Side chains at the interface of a minibinder and a bacterial cytoplasmic protein

The starting design was an 81-residue minibinder of three helices, set against a largely helical surface of its target, a bacterial cytoplasmic protein or possibly one domain of it.

Target sequence: MEDLVPDPRYLLRLAKTTMPYGKYLGTLLVDLPEPYLVWMRQKGFPAGELGAMLQCIYEVKVNGLEYLFDPLRRR

Starting design: MTEEEIAKELEKSLKRLFALLAFHGVLQGNYKEFERQMKKILDKFEKKYKDKIPDKTLKKVFKKAERAGNEYLEVFKKQLQ

Backbone model:
Amino acid sequence: MEDLVPDPRYLLRLAKTTMPYGKYLGTLLVDLPEPYLVWMRQKGFPAGELGAMLQCIYEVKVNGLEYLFDPLRRR
Amino acid sequence: MTEEEIAKELEKSLKRLFALLAFHGVLQGNYKEFERQMKKILDKFEKKYKDKIPDKTLKKVFKKAERAGNEYLEVFKKQLQ
């Protein structure tokens, strides 16, 4: 993941991934509320691909860049 | 966290954001906006990390991330268009 050139399929999969547990079970990761992502970050994102996706979405939302997900959501 | 660890995490963060920016830019056909947003993000992160790692290290990370973002844009142009 550190040195990988991003795969467009990964970015499309990110847009389709849903939360597999918890309060927002079944909600698209890109639709998770920012306060929930802030709370998860403070607690620690889960290990593995899910945690990496959550970290990415957190960073996008806290930087005011959610609009970047718009074309991904419809594809 | 050590300065080196902070710099590595920052580099990863920037590369993820720039990959998404590049993807969005290719899908929208708006490469000027991609460049503008990269600059805005770098300015924001400079203010945020200025007193956490040395300026020389920070600028090196920014240069690496910007180079990666431009490479992502070219890769996505070939794959998506």

All structures and effects on binding described here were computed by a predictive model, and none was measured.

On the binder's first helix, S13 and R16 made polar contacts with target E59, while L17, L20 and L21 met a nonpolar stretch including target V60, L68 and F69. Binder F23 sat among target P8, L11, L12 and L72. The second helix lay against target N63 and L65, and the third reached target P6, P8 and L11. Each mutant was made from, and compared with, the best design up to that point, called the parent sequence.

The first mutation was A19->N, at a first-helix alanine that only grazed target L11. If it was made, the parent sequence was predicted to be roughly matched as a binder, and it was not kept. The asparagine merely brushed target P6 and L11, which suggested room for a small amide but little for it to do.

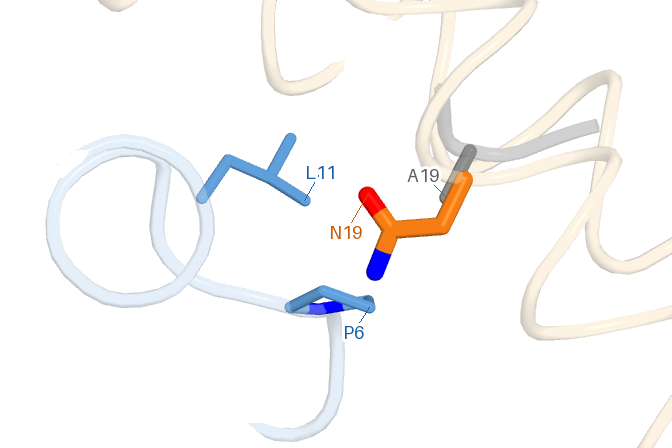
Binder mutation A19->N beside target P6 and L11, with the old side chain gray, the new one orange and target residues blue. These views use one predicted model apiece and draw its polar contacts as dashes; some don't hold up in repeat predictions, and the text doesn't count them.

In Q28->E + K40->R, the old glutamine on the first helix had lightly touched target P71, and the lysine on the second had no steady partner. The pair yielded a binder predicted to grip the target more firmly, and it became the parent sequence. Binder E28 rested against target P71, R40 hydrogen-bonded to the backbone of target N63, and binder E33 gained a hydrogen bond to target Y67. Arginine's long reach may have helped, but neither mutation was tested alone.

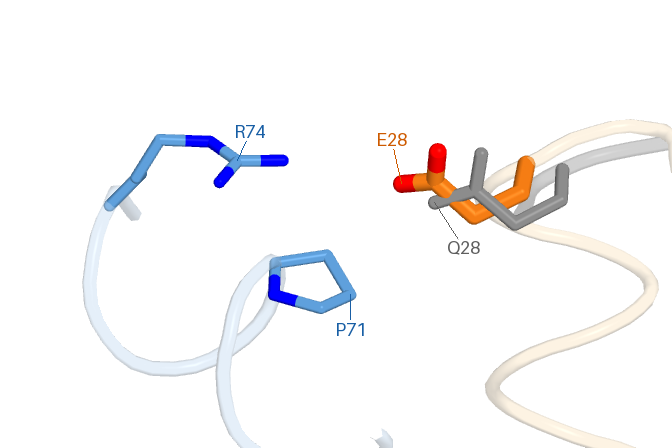
Binder mutation Q28->E with target P71 and R74.

Next came H24->V + E33->H + K39->E + Y72->F. Binder H24 had touched target Y67, L68 and P71, E33 had bonded to target Y67, K39 had no lasting contact, and Y72 had leaned on target P6. Note that this set improved predicted affinity, and all four mutations were carried forward. Binder V24 met target L68, P71 and L72, H33 both lay against and hydrogen-bonded to target Y67, and F72 moved to target V5, while binder E39 stayed unengaged. A better match to nonpolar surface was a plausible reason, though the credit could not be divided.

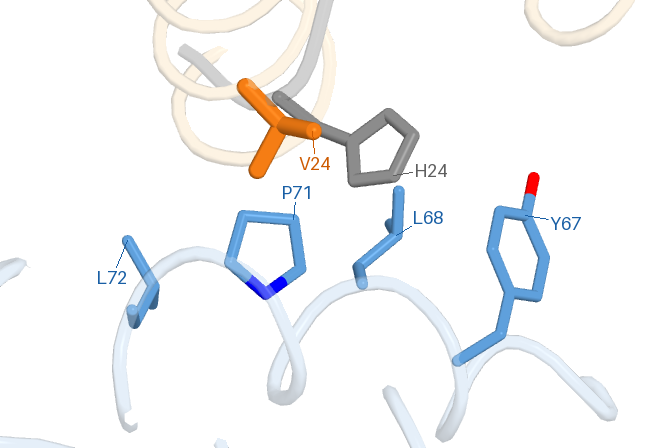
Binder mutation H24->V with target Y67, L68, P71 and L72.

F76->L replaced a third-helix ring that had spanned target P8 and L11. In this binder, the mutation reduced predicted binding and was dropped. Leucine reached only target P8, and binder Q79 lost its own contact with that proline. The larger ring was probably needed to reach target L11.

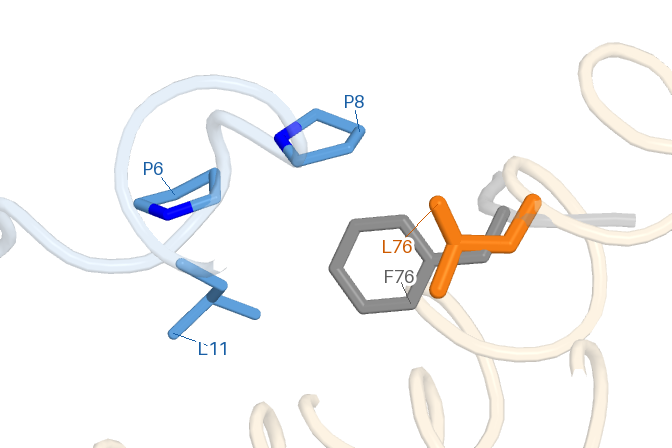
Binder mutation F76->L with target P6, P8 and L11.

K12->P changed a first-helix lysine with no steady target contact. Upon this mutation, the complex was predicted to form less readily, so the parent sequence stood. Proline made no contact either, but the hydrogen bonds from binder S13 to target E59 and from binder H33 to target Y67 disappeared. Proline lacks the backbone NH that a helix relies on, so it likely disturbed the placement of its neighbors.

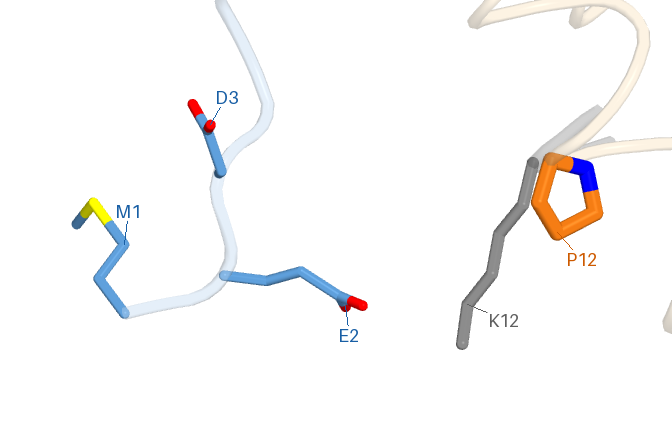
Binder mutation K12->P with target M1, E2 and D3.

V24->I added one carbon to the valine lying among target L68, P71 and L72. If it went ahead, the parent sequence was expected to remain the better binder, so valine stayed. Isoleucine kept target L68 and P71 but lost L72, and binder H33 parted from target Y67. The extra bulk may have shifted a closely fitted patch.

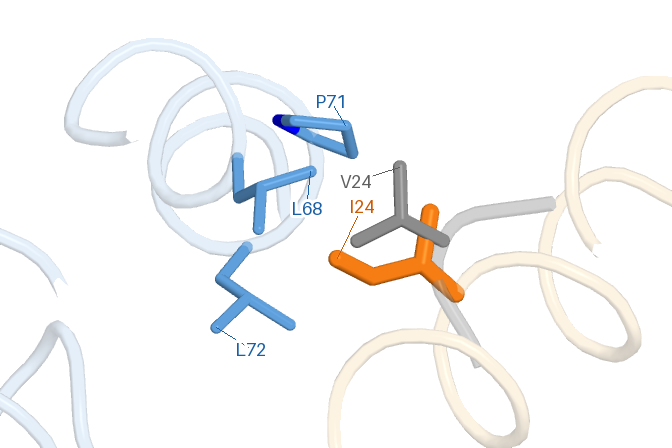
Binder mutation V24->I with target L68, P71 and L72.

I41->L altered a second-helix residue that had rested on target L65. It yielded a binder modelled to hold the target more firmly, and was adopted. Leucine touched target N63 as well as L65, and binder K44 regained a hydrogen bond to target N63, although binder Q37 lost one to target Y67. Since these side chains are isomers, the gain probably came from shape, or from leucine's greater ease in a helix.

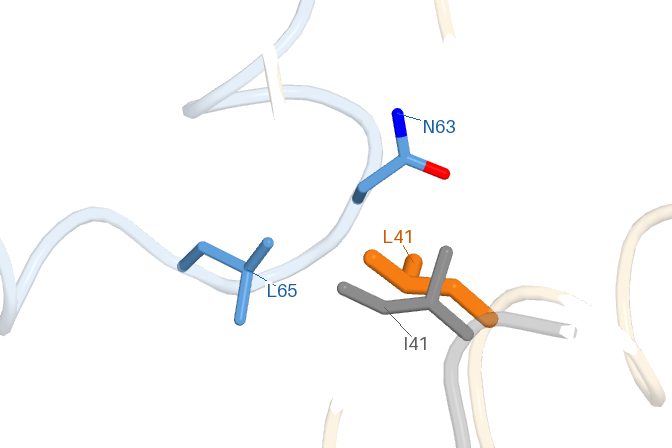
Binder mutation I41->L with target N63 and L65.

A19->R returned to the first-helix alanine, which by now sat against target P6. Note that this mutation greatly weakened predicted affinity, and it was discarded. Arginine still touched target P6, but binder V75 left target V5 and binder H33 lost its hydrogen bond to target Y67. As asparagine had been tolerated earlier, the trouble was more likely length or charge than polarity itself.

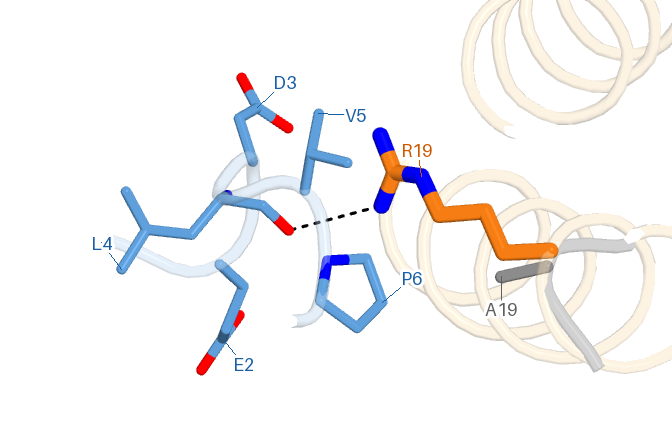
Binder mutation A19->R with target E2, D3, L4, V5 and P6.

V75->I enlarged a third-helix valine in contact with target V5. In this binder, it did not appreciably alter computed binding, and valine was retained. Isoleucine had no steady partner and the salt bridge from binder K15 to target D3 vanished, while binder L20 gained target V60. The lost contacts may have been minor, or offset by the gain.

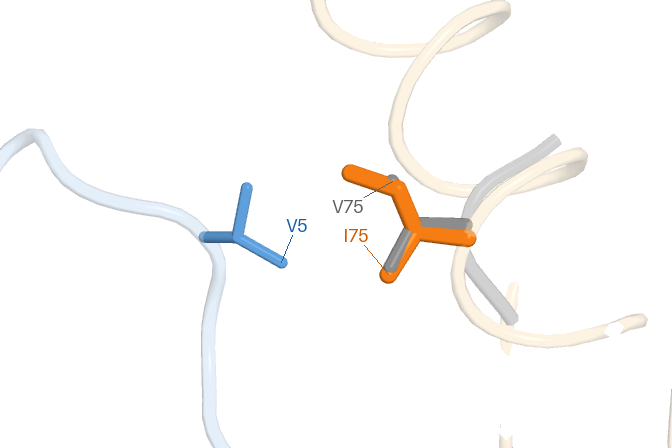
Binder mutation V75->I with target V5.

K44->R exchanged a second-helix lysine that had hydrogen-bonded to target N63. Upon this mutation, the complex was predicted to form about as readily, and the parent sequence was unchanged. Arginine kept that bond and added one to the backbone of target V62, while binder K15 lost its bridge to target D3. Either long, positive donor apparently served here.

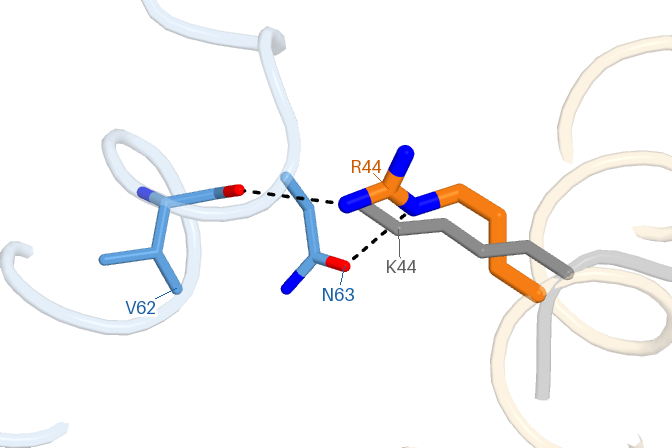
Binder mutation K44->R with target V62 and N63.

F23->Y put a hydroxyl on the ring seated among target P8, L11, L12 and L72. If it was introduced, the parent sequence was predicted to be the better binder, so phenylalanine remained. Tyrosine touched the same residues, but neighboring binder V24 lost target P71. A polar group was probably costly in so nonpolar a pocket.

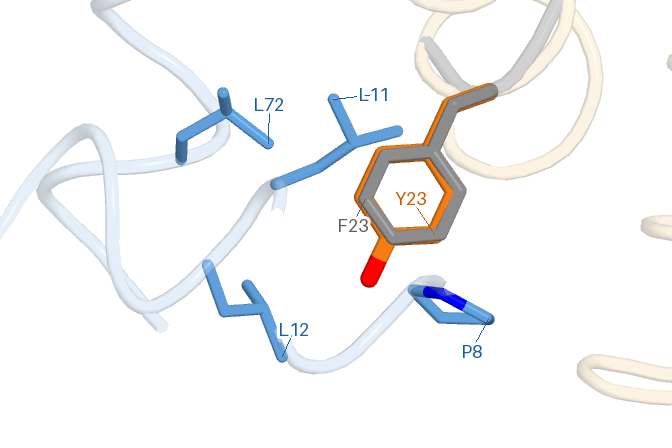
Binder mutation F23->Y with target P8, L11, L12 and L72.

F45->H changed a second-helix ring that had lain against target N63. It yielded a binder expected to grip about as firmly, and was not taken up. Histidine only skimmed target N63, suggesting that close contact from this position mattered little.

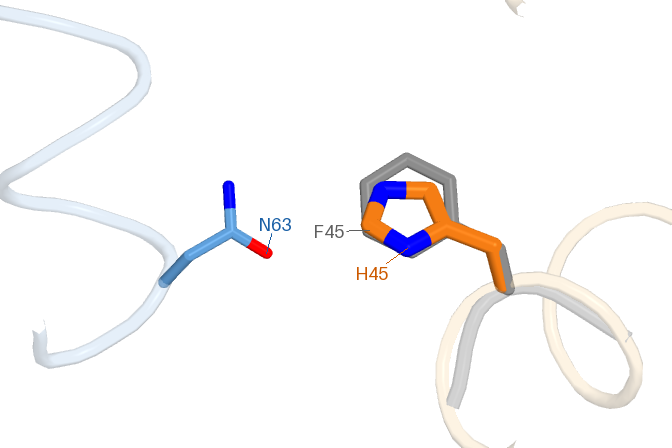
Binder mutation F45->H with target N63.

S13->A removed the first-helix hydroxyl that had bonded to target E59. Note that predicted affinity weakened, and serine was kept. Alanine hardly reached target E59, and binder F72 and V75 both lost target V5. Although alanine favors helices, the hydrogen bond seemed to be worth more, perhaps because it helped position the binder.

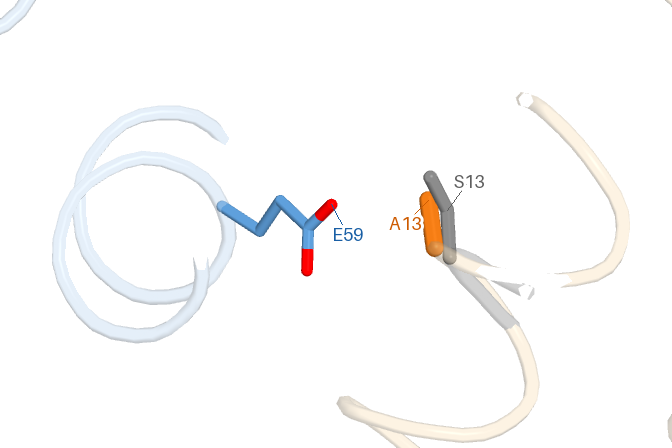
Binder mutation S13->A with target E59.

E71->Y replaced a third-helix glutamate that had sat near target D3, another negative charge. In this binder, the mutation boosted predicted binding, and the mutant became the parent sequence. Tyrosine settled against target V5, and binder V24 regained target L72. The change likely both relieved repulsion and added nonpolar contact.

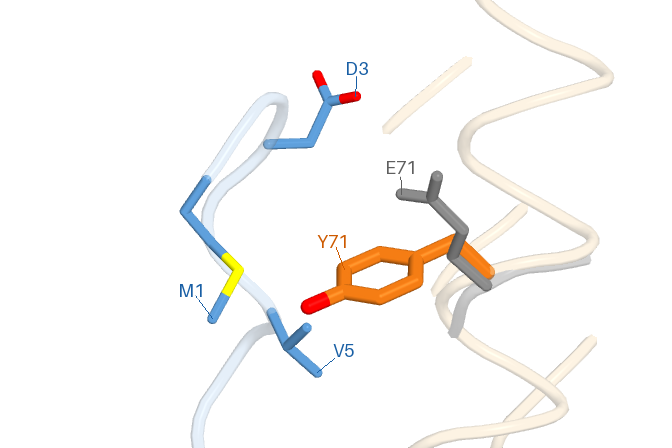
Binder mutation E71->Y with target M1, D3 and V5.

E28->G + R40->A + L41->F + F72->Y involved all three helices. Binder E28 had touched target P71 and formed a salt bridge with target R74, and R40 had bonded to the backbone of target N63. Binder L41 had met target N63 and L65, and F72 had met target D3 and V5. Upon these mutations, the complex was predicted to form far less readily, and the set was rejected. The binder could not be placed reliably, so no new contacts could be read. Lost polar bonds, a helix loosened by glycine and crowding were all possible causes.

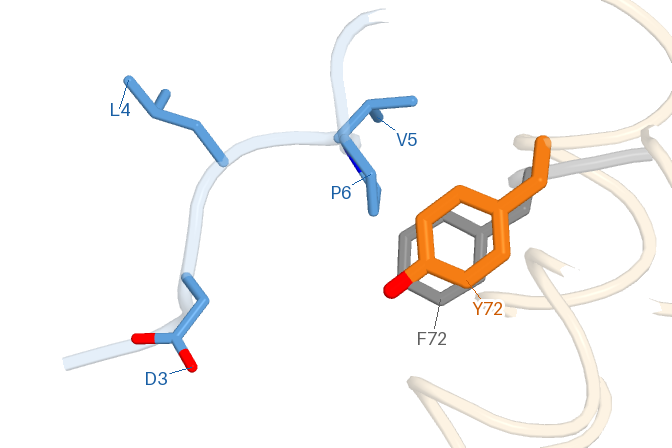
Binder mutation F72->Y with target D3, L4, V5 and P6.

In L27->A + R67->Q, binder L27 had lain against target R75 and made a backbone hydrogen bond to it, while binder R67 had no steady partner. If both went ahead, the parent sequence was predicted to be by far the better binder, and neither was kept. Alanine still touched target R75 but without the hydrogen bond, glutamine made no contact, and binder F72 and F76 lost target V5. The first helix may have lost an anchor, but an indirect effect of R67->Q on the third could not be excluded.

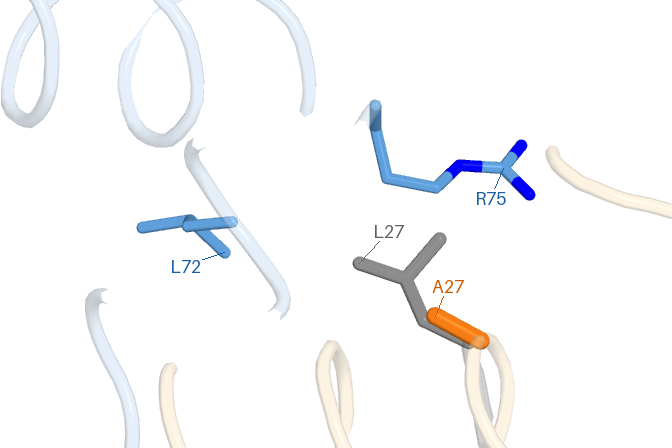
Binder mutation L27->A with target L72 and R75.

In L20->I + F23->L + L41->M + Y71->P, binder L20 had touched target L68, and F23 had filled the pocket of target P8, L11, L12 and L72. Binder L41 had met target N63 and L65, and Y71 had covered target V5. The set yielded a binder predicted to grip far less firmly, and it was set aside. No trustworthy arrangement of the complex emerged. A proline within the third helix and the loss of the pocket's ring were reasonable suspects, though neither was isolated.

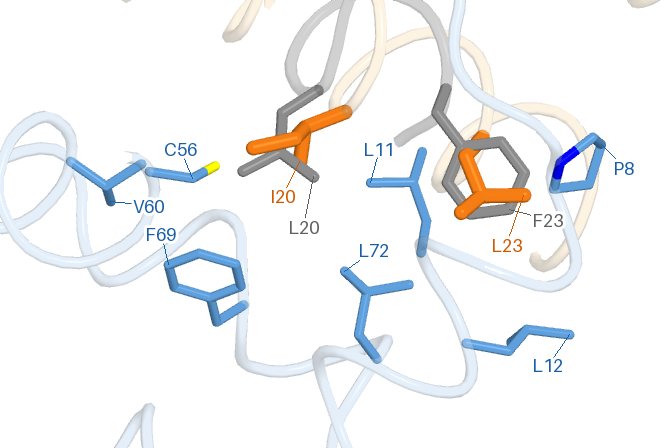
Binder mutations L20->I + F23->L with target P8, L11, L12, C56, V60, F69 and L72.

The best design overall was the one obtained with E71->Y, which carried H24->V + Q28->E + E33->H + K39->E + K40->R + I41->L + E71->Y + Y72->F relative to the start. It was predicted to bind far better than the starting design, with a confidently modelled interface.

Final design: MTEEEIAKELEKSLKRLFALLAFVGVLEGNYKHFERQMERLLDKFEKKYKDKIPDKTLKKVFKKAERAGNYFLEVFKKQLQ

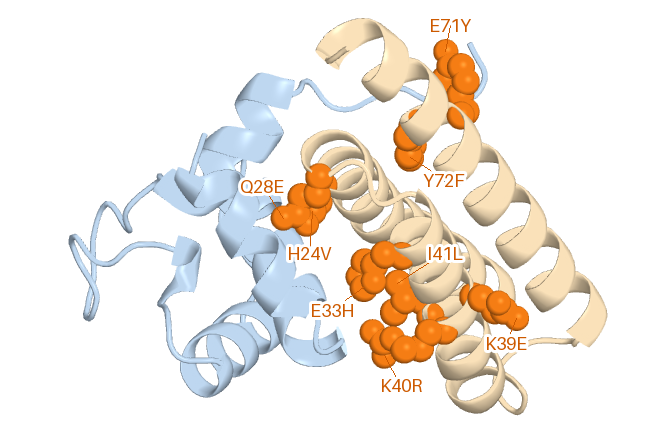
The whole final complex, with the target pale blue, the binder pale orange and side chains that differ from the start as orange spheres.

Taken together, the predictions favored a nonpolar center on the binder's first helix: phenylalanine at 23 for target P8, L11, L12 and L72, and a compact valine at 24 for target L68, P71 and L72, alongside the retained leucines at 17, 20 and 21. Polar contacts flanked it, with binder S13 and R16 holding target E59 on one side, and binder L27 and E28 meeting target R75 and R74 on the other. On the second helix, they favored leucine at 41 and accepted lysine or arginine at 44 near target N63. Binder H33 at target Y67 and binder R40 at target N63 were supported only as parts of groups. On the third helix, they favored aromatic rings at 71, 72 and 76 around target V5, with the last also reaching target P8 and L11.

The predictions disfavored proline within the binder's helices, arginine at 19, an added hydroxyl at 23, extra bulk at 24, a smaller side chain at 76, loss of the hydroxyl at 13, and a negative charge at 71 beside target D3.